Mutating a minibinder against UPF0312 protein VC_A0539

The target is UPF0312 protein VC_A0539 from Vibrio cholerae serotype O1: ADYVIDTKGAHASINFKVNHLGYSYIKGRFNKFDGEFSYDPANIAASSVVVNVDTRSLDSNHAERDKHIRSADFIDASKYSTATFKSTEVVDKGNGQLEVKGDLTLHGQTKPIVINAEFIGAGQDPWGGQRSGFAGTTRLELKDFGIQVMGASSYVDMELHVEGVQK

The starting design is a helical minibinder of 67 residues: VSDFTPRQRRLYEAARWVGRNQPANTPDGREDREQFAEAARLLERSSDPELRRRILSMLKLQFIDDV

Computed backbone of the complex, before any changes:
């Protein structure tokens, strides 16, 4: 079945965290994105997902940091205003676990990544719709996308939540 | 380094301190120590304005309002 990611109800989020000096994690998110997915519980390998992220919507709860990250020194969001993930293969790992392989385009670079995903649940909603929900994680190495940073913040842990409404 | 603004000097001094003093009891802490030490050395030795600007920009990301 085909689903639209429910960003209008705010039942989806794209979150990240980066290590700060070994003492803590700085957490943030992208507030604007859209996407669609296909999920077939009888044939999980036929499933797919496409997500488009507005990189200008980056929000780490600190206005000056957000402006600095958006600048040409880092993600250059005015030039690369969209990041895109397109799945290429979905592997059923059993027990509601999936590997979602795909191409991430970020900062003008396209690289294969693997999202480790978990089916959370599915069912009808009070408005006659059908919903399916997933959580996922992946680690990005920023240097692979031509983004140079120092220290342990060179990698970013992504935490993803999507709830889709069946078309 | 003698030509730095007060903020640039504080960024440089923070990098130098991390490179000398950051505990190396985790892999992330060890990576920070090594990279911040190298950043401080490059700021001391390089006259290339773009390299210095880039290093200071990366340091600003780590110490945005700490300095």
């Amino acid at each position: 079945a085909d689903y639209v990611i429910d960003t209008k109800g705010a039942h989806a989020s794209i979150n990240f965290k980066v290590n700060h000096l070994g003492y803590s994690y700085i957490k943030g998110r992208f507030n604007k994105f859209d996407g669609e997915f296909s999920y077939d519980p009888a044939n999980i390998a036929a499933s797919s997902v496409v997500v488009n992220v507005d990189t200008r919507s980056l929000d780490s709860n600190h206005a000056e940091r957000d402006k600095h990250i958006r600048s040409a020194d880092f993600i250059d969001a005015s030039k690369y205003s969209t990041a895109t993930f397109k799945s290429t293969e979905v592997v059923d790992k059993g027990n509601g676990q999936l590997e979602v392989k795909g191409d991430l385009t970020l900062h003008g670079q396209t690289k294969p990544i693997v999202i480790n995903a978990e089916f959370i649940g599915a069912g009808q909603d009070p408005w006659g719709g059908q919903r399916s929900g997933f959580a996922g994680t992946t680690r990005l190495e920023l240097k692979d996308f031509g983004i140079q940073v120092m220290g342990a913040s060179s990698y970013v842990d992504m935490e993803l939540h999507v709830e889709g409404v069946q078309k | 380094v003698s030509d730095f603004t007060p903020r640039q000097r504080r960024l440089y001094e923070a990098a130098r301190w991390v490179g000398r003093n950051q505990p190396a009891n985790t892999p992330d802490g060890r990576e920070d120590r090594e990279q911040f030490a190298e950043a401080a050395r490059l700021l001391e030795r390089s006259s290339d304005p773009e390299l210095r600007r880039r290093i200071l920009s990366m340091l600003k990301l780590q110490f945005i309002d700490d300095v």

On one side of the site, the target presents Glu64, Arg65, His68 and Ile69 on a helix, followed by Asp73 and Phe74 in a loop. On the other lie target Asn19 to Tyr23 and Gln148 to Tyr155. The binder's third helix reaches both sides, while its second lies against the latter. All structures and binding outcomes here are computed, not measured.

Target residues are labelled as such, and all others belong to the binder. Each mutant is made from the best design so far, called the parent.

The first mutant changes Gln62 to Glu in the third helix. The glutamine hydrogen-bonds to target Ser153 and, through its backbone, to target His20. The mutation makes predicted binding slightly stronger. Glu62 keeps both bonds and adds packing against target Met150, which may explain the small gain. This mutant becomes the parent.

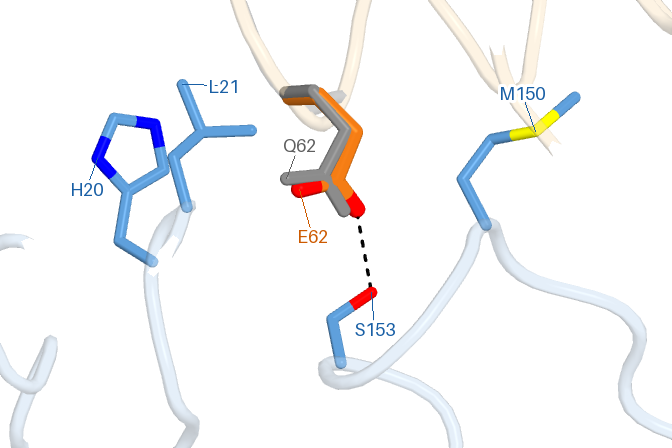
Gln62 to Glu, with the old side chain gray, the new one orange, and target His20, Leu21, Met150 and Ser153 blue. Each close-up shows one of several predicted models, with close polar atoms joined by dashes; the text counts only contacts that most of the models share.

The next mutant combines Glu31 to Leu, Asp32 to Ala and Leu59 to Ile. The original residues meet target Gly151, the Ala152 backbone and Met150, respectively. It is predicted to bind more loosely than the parent. Leu31 retains its contact, but Ala32 loses a hydrogen bond and Ile59 only grazes target Met150. Isoleucine branches closer to the backbone than leucine and may fit less well, though its effect is not isolated.

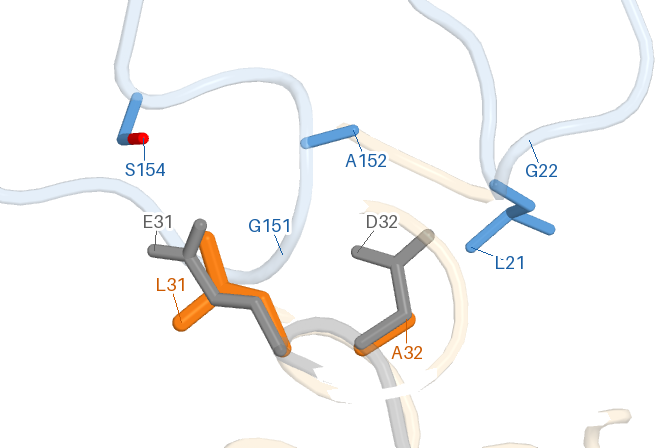
Glu31 to Leu and Asp32 to Ala, beside target Leu21, Gly151 and Ala152.

Now Asp28 goes to Tyr, Met58 to Lys, Lys60 to His and Glu62 to Thr. Asp28 bonds to target Tyr155, Met58 lies among target Phe74, Val149 and Met150, and Lys60 pairs with target Glu64. The mutations leave a weaker predicted binder. Tyr28 reaches target Arg139, but His60 trades a salt bridge for a hydrogen bond and Thr62 loses target Ser153. Lys58 keeps the methionine's neighbors, plausibly at the cost of placing a charge in nonpolar surroundings.

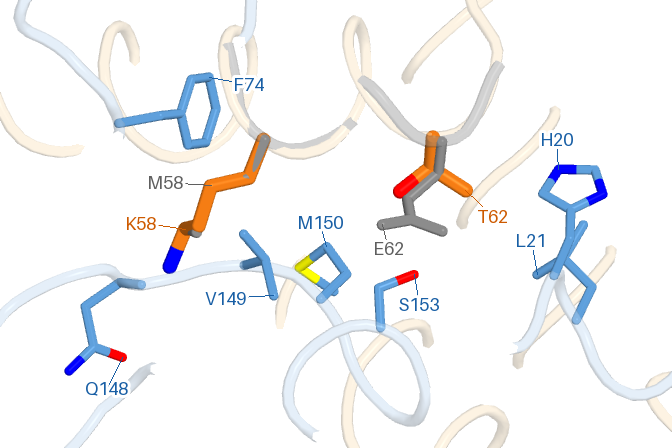
Met58 to Lys and Glu62 to Thr, with target His20, Phe74, Val149, Met150 and Ser153.

Arg7 to Asp, Glu62 to Leu and Ile64 to Gly come together. Arg7 forms a salt bridge with target Glu64, and Ile64 rests against target His62, Glu64, Arg65 and His68. One would expect this mutant to bind more weakly than the parent. Neither Asp7 nor Gly64 holds a contact, Leu62 keeps only its backbone bond, and Lys60 also loses its salt bridge. Lost packing and charge pairing along the target helix are the likely causes.

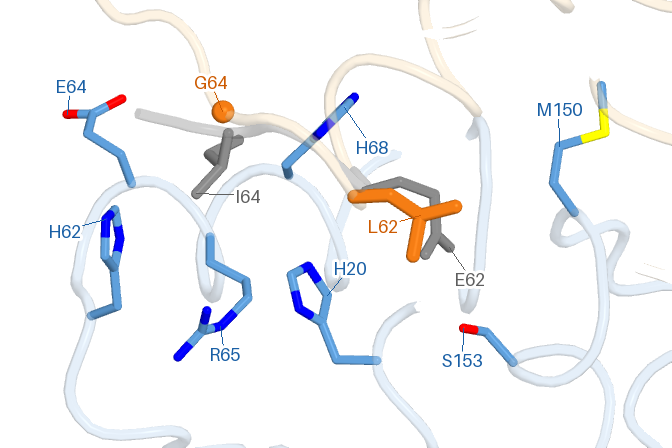
Glu62 to Leu and Ile64 to Gly, with target His20, His62, Glu64, Arg65 and His68.

Another mutant takes Asp32 to Val, Phe36 to Trp and Lys60 to Ile. Asp32 and Lys60 make polar contacts with target Ala152 and Glu64, while Phe36 spans target Leu21 and Met150. The calculation suggests much poorer binding, and the binder can no longer be placed reliably. Tryptophan might crowd the space that phenylalanine fills, but there are no dependable contacts to confirm this.

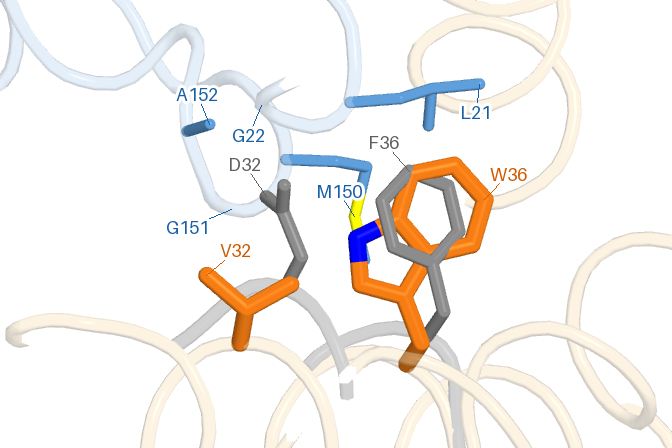
Asp32 to Val and Phe36 to Trp, near target Leu21, Met150 and Ala152.

Within the third helix, Ile55 goes to Phe, Ser57 to Arg, Lys60 to Gln and Glu62 to Phe. Ile55 has no regular partner, whereas Ser57 hydrogen-bonds to target His68 and Asp73. Relative to the parent, predicted binding deteriorates sharply. No convincing complex emerges. Arginine may be too long for the serine's place, although any of these mutations could contribute.

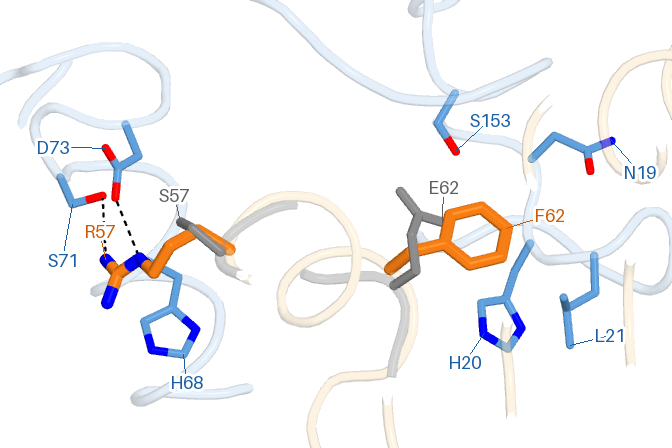
Glu62 to Phe and Ser57 to Arg, with target His20, His68, Asp73 and Ser153.

Consider Asp28 to Pro, Gln35 to Asn and Arg53 to Tyr. The old side chains bond to target Tyr155, the Gly151 backbone and Asp73, respectively. These mutations make computed binding far weaker, and the binder's position becomes uncertain. Proline could disturb the second helix, and tyrosine cannot replace the arginine's salt bridge.

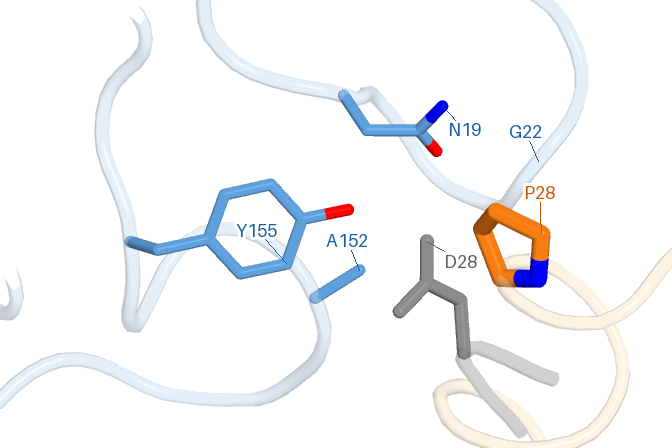
Asp28 to Pro, with target Asn19, Gly22, Ala152 and Tyr155.

The following mutant carries Arg7 to Lys, Arg20 to Glu, Glu31 to Leu and Phe36 to His. Arg20 makes no lasting contact, while Arg7 meets target Glu64, Glu31 target Gly151, and Phe36 target Leu21 and Met150. The prediction is a looser binder than the parent. Lys7 loses the salt bridge despite keeping its charge, and His36 loses target Leu21. Reach at position 7 and hydrophobic surface at 36 may both matter.

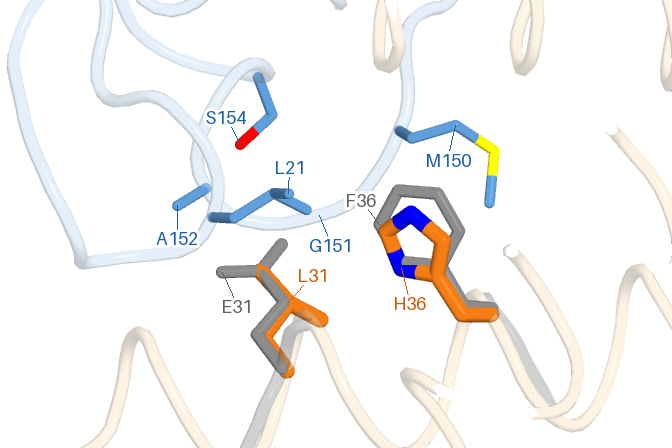
Glu31 to Leu and Phe36 to His, beside target Leu21, Met150 and Gly151.

Next, Gln22 goes to Trp, Asp32 to His, Arg54 to Tyr and Glu62 to Met. Gln22, in a loop, hydrogen-bonds to target Leu21 and Tyr23, and Arg54 leans on target Asp73. This leaves a weaker binder in the model. Trp22 packs against the same partners without bonding, His32 and Met62 lose their side-chain bonds, and Tyr54 shifts to target Gln148. The added packing apparently fails to repay the lost polar contacts.

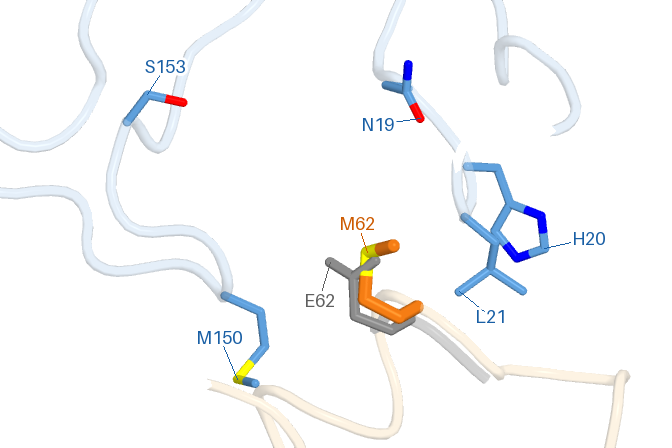
Glu62 to Met, with target His20, Met150 and Ser153.

Arg53 to Tyr, Ser57 to His, Leu61 to Gln and Ile64 to Asn alter one face of the third helix. This face covers the target from Glu64 to Phe74, with Leu61 against target His68, Ile69, Phe74 and Val149. One would expect the mutant to bind far more weakly than the parent. It finds no trustworthy orientation, perhaps because polar amides replace the hydrophobic side chains that seat the helix.

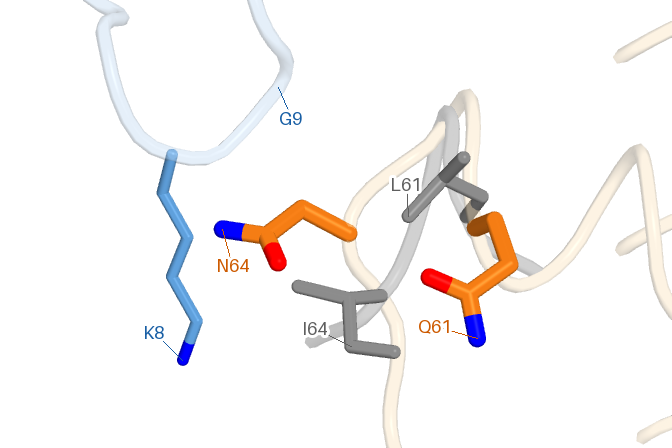
Ile64 to Asn and Leu61 to Gln, with the parent laid onto the mutant's pose and target Lys8 and Gly9 drawn.

Glu62 to Leu is now made alone, removing the side chain that touches target Met150 and Ser153. The calculation suggests essentially unchanged binding, and the parent stays. Leu62 keeps the backbone bond to target His20 and also packs against it. The bond to target Ser153 thus seems dispensable, and the earlier loss with Leu62 probably came from Asp7, Gly64 or both.

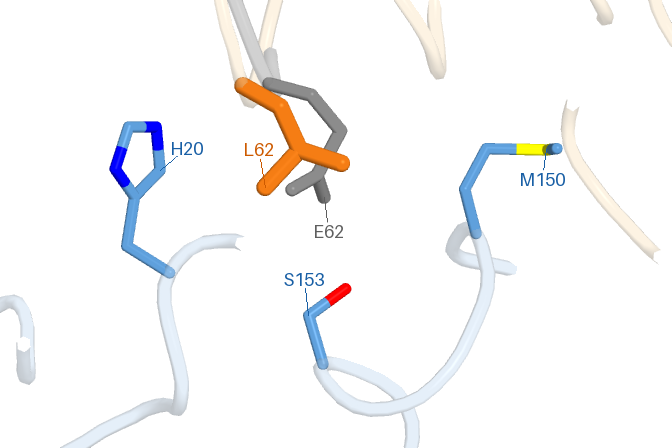
Glu62 to Leu, with target His20, Met150 and Ser153.

Arg7 to Asn, Ser57 to Ile and Ile64 to Lys change residues that together contact target Glu64, Arg65, His68 and Asp73. Against the parent, modelled binding deteriorates greatly, with no well-defined arrangement of the two proteins. Isoleucine lacks the serine's hydroxyl, and lysine would bring a positive charge near target Arg65, so several causes are plausible.

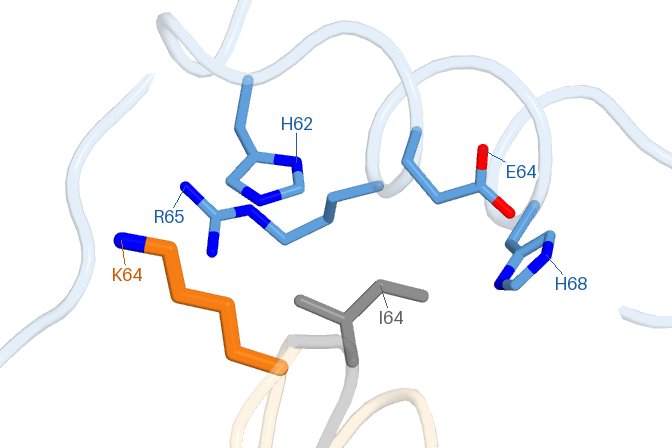
Ile64 to Lys, with target His62, Glu64, Arg65 and His68.

Another combination is Trp17 to Tyr, Asp32 to Phe and Glu62 to Ser. Trp17 only brushes target Tyr23, while the two acids bond to target Ala152 and Ser153. The mutations make little difference to predicted binding and are not kept. Tyr17 has no stable contact and Ser62 retains only its backbone bond, but Phe32 lies against target Asn19, Leu21, Gly151 and Ala152. That packing may offset the lost bonds.

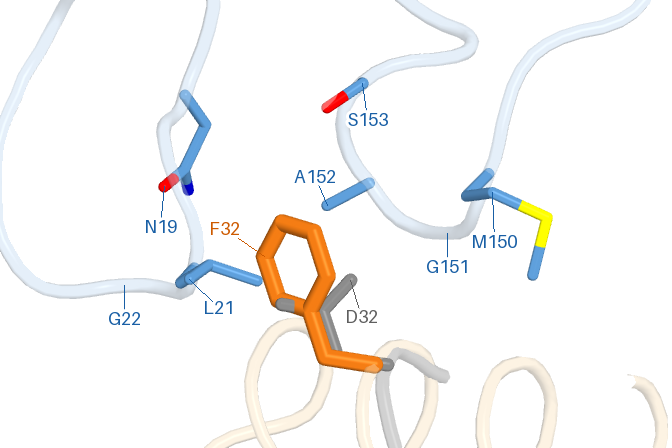
Asp32 to Phe, among target Asn19, Leu21, Gly151 and Ala152.

Now Arg20 goes to Glu, Gln22 to His, Gly29 to Gln and Gln35 to Ala. Arg20 and Gly29 have no steady partners, Gln22 bonds to target Leu21 and Tyr23, and Gln35 bonds to target Gly151. This mutant is predicted to bind more tightly than the parent and replaces it. His22 preserves the hydrogen bonds while adding packing, a combination tryptophan did not achieve. Gln29 reaches the backbone of target Gly22, and Pro23 settles against target Tyr23. Glu20 remains out of contact and Ala35 loses the glutamine's bond, so the gain probably comes from a closer fit around target Leu21 to Tyr23.

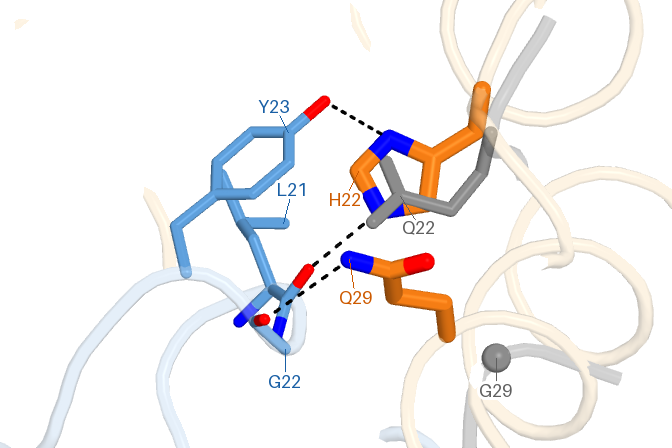
Gln22 to His and Gly29 to Gln, with target Leu21, Gly22 and Tyr23.

The next mutations are Glu31 to Met, Leu59 to Ile and Glu62 to Gln. In this parent Glu31 bonds to target Tyr155, and the other two touch target Met150. They leave a weaker predicted binder. Met31 loses target Tyr155, Gln62 loses target Met150, and Phe36 slips from target Leu21, although Ile59 keeps its contact. Reversing the small gain at 62 may contribute, and Ile59 has now appeared in two unfavorable combinations.

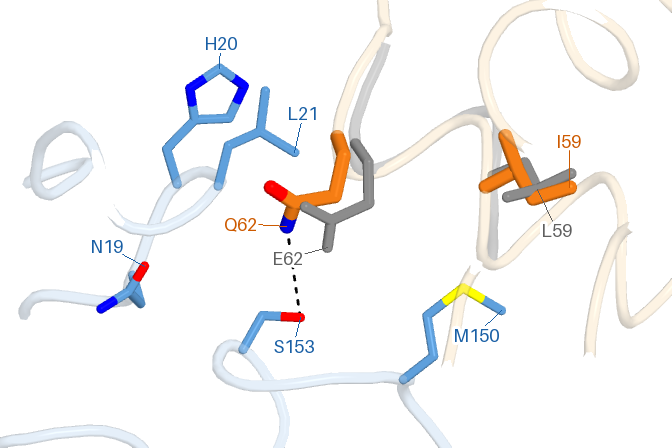
Glu62 to Gln and Leu59 to Ile, near target His20, Met150 and Ser153.

Take Phe36 to Val, Ser57 to Ile, Leu59 to Tyr and Leu61 to Trp. Phe36 and Leu59 share target Met150, while Ser57 and Leu61 share target His68. One would expect much weaker binding than the parent's. The model settles on no reliable complex. Since the replacements are largely hydrophobic, the result suggests that these positions need a particular size and shape.

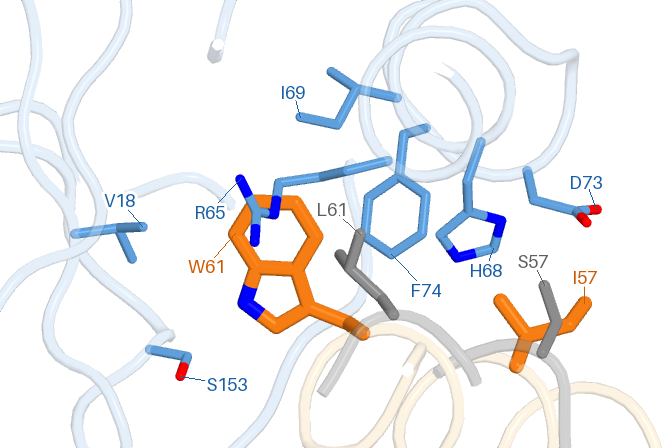
Leu61 to Trp and Ser57 to Ile, with target His68, Ile69, Asp73 and Phe74.

Glu31 to Leu and Asp32 to Ala return, this time with Asp65 to Gly. Glu31 bonds to target Tyr155, and Asp32 to target Asn19, Leu21 and Ala152. Asp65 bonds to target His62 but sits near the like charge of target Glu64. The calculation suggests better binding, and this mutant becomes the parent. Leu31 rests on target Gly151 and Ala152, Ala32 meets target Leu21, and Asp28 takes over the bonds to target Asn19 and Tyr155. Gly65 hardly contacts the target but may relieve repulsion. The same pair at 31 and 32 fared worse alongside Ile59, so the accompanying mutation or the changed parent probably decides the difference.

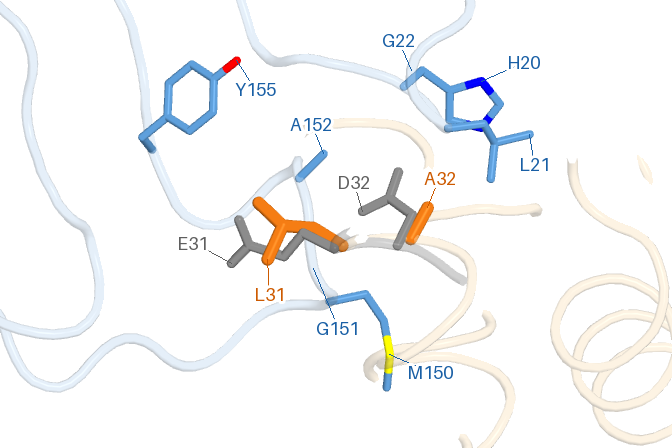
Asp32 to Ala and Glu31 to Leu, with target Leu21, Gly151, Ala152 and Tyr155.

Leu31 to Trp enlarges the side chain lying on target Gly151 and Ala152. Relative to the parent, predicted binding stays about the same, and leucine is retained. Trp31 extends to target Ser154 and Tyr155, but Arg54 loses its bonds to target Asp73 and Met58 loses target Phe74. Gains on one side may be cancelled on the other.

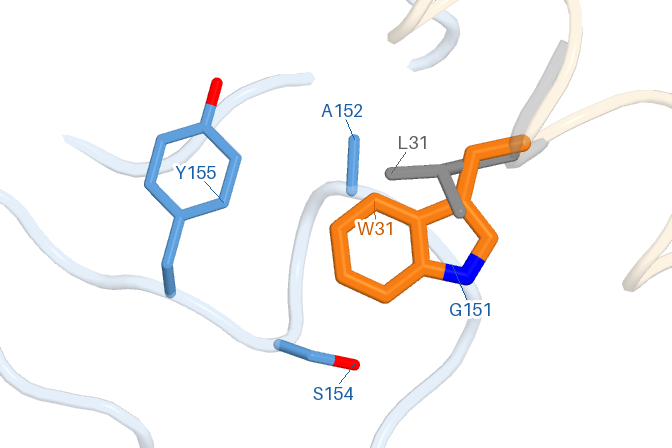
Leu31 to Trp, with target Gly151, Ala152, Ser154 and Tyr155.

A further mutant changes His22 to Gly, Leu31 to Asp, Ala35 to Gln and Met58 to Arg. His22 holds target Leu21 and Tyr23, Leu31 and Ala35 face target Gly151, and Met58 lies between target Phe74 and Gln148 to Met150. The mutations make predicted binding far weaker. Gly22 loses contact, Asp31 only skims the surface, and Arg58 keeps just target Met150. A new bond from Gln35 to target Ala152 apparently cannot compensate for so much lost packing.

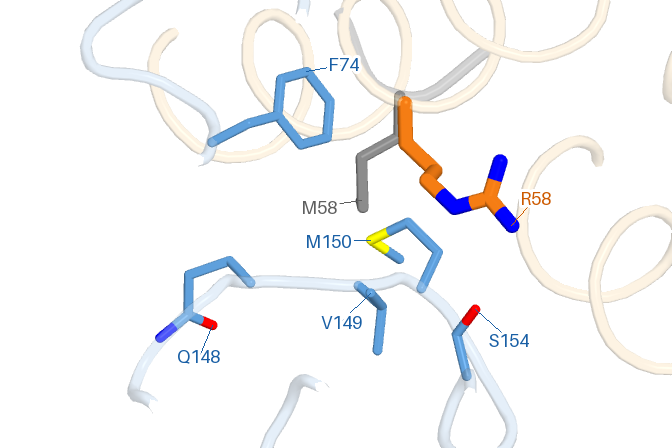
Met58 to Arg, with target Phe74, Gln148, Val149 and Met150.

The best design therefore carries Arg20 to Glu, Gln22 to His, Gly29 to Gln, Glu31 to Leu, Asp32 to Ala, Gln35 to Ala, Gln62 to Glu and Asp65 to Gly. It is predicted to bind far better than the starting design, with a confidently modelled interface.

Its sequence is: VSDFTPRQRRLYEAARWVGENHPANTPDQRLAREAFAEAARLLERSSDPELRRRILSMLKLEFIGDV

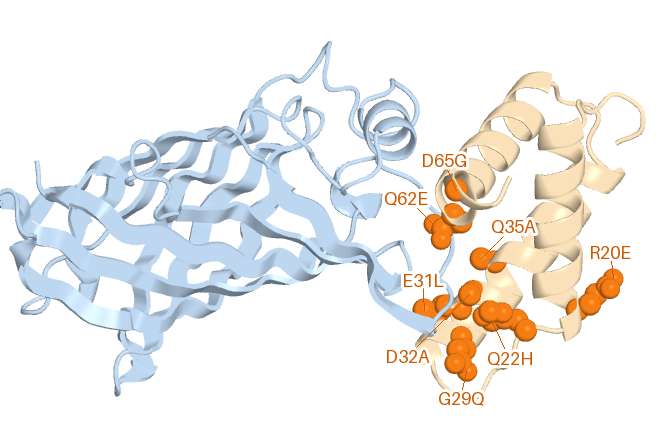
The final complex, with the target pale blue, the binder pale orange and the side chains that differ from the start as orange spheres.

The predictions favor a binder that preserves the face of its third helix: Met58, Leu61 and Ile64 for hydrophobic packing, and a small Ser57 for bonding to target His68 and Asp73. They also favor Phe36 and Leu59 around target Met150, Arg7 and Lys60 opposite target Glu64, and Arg53 and Arg54 opposite target Asp73. Most of this evidence comes from combined mutations, so individual roles remain inferred.

Around that core, the favored design has side chains that both pack and hydrogen-bond at 22, 28 and 29, nonpolar residues at 31 and 32, and no acid at 65. Position 62 tolerates several side chains, probably because its bond to target His20 uses the backbone, and has a slight predicted preference for glutamate over glutamine. Extra bulk at 31 brings no predicted gain. The changes to avoid are charged or polar residues at the hydrophobic anchors, large changes in their size, bulky replacements for Ser57, and loss of the flanking salt bridges.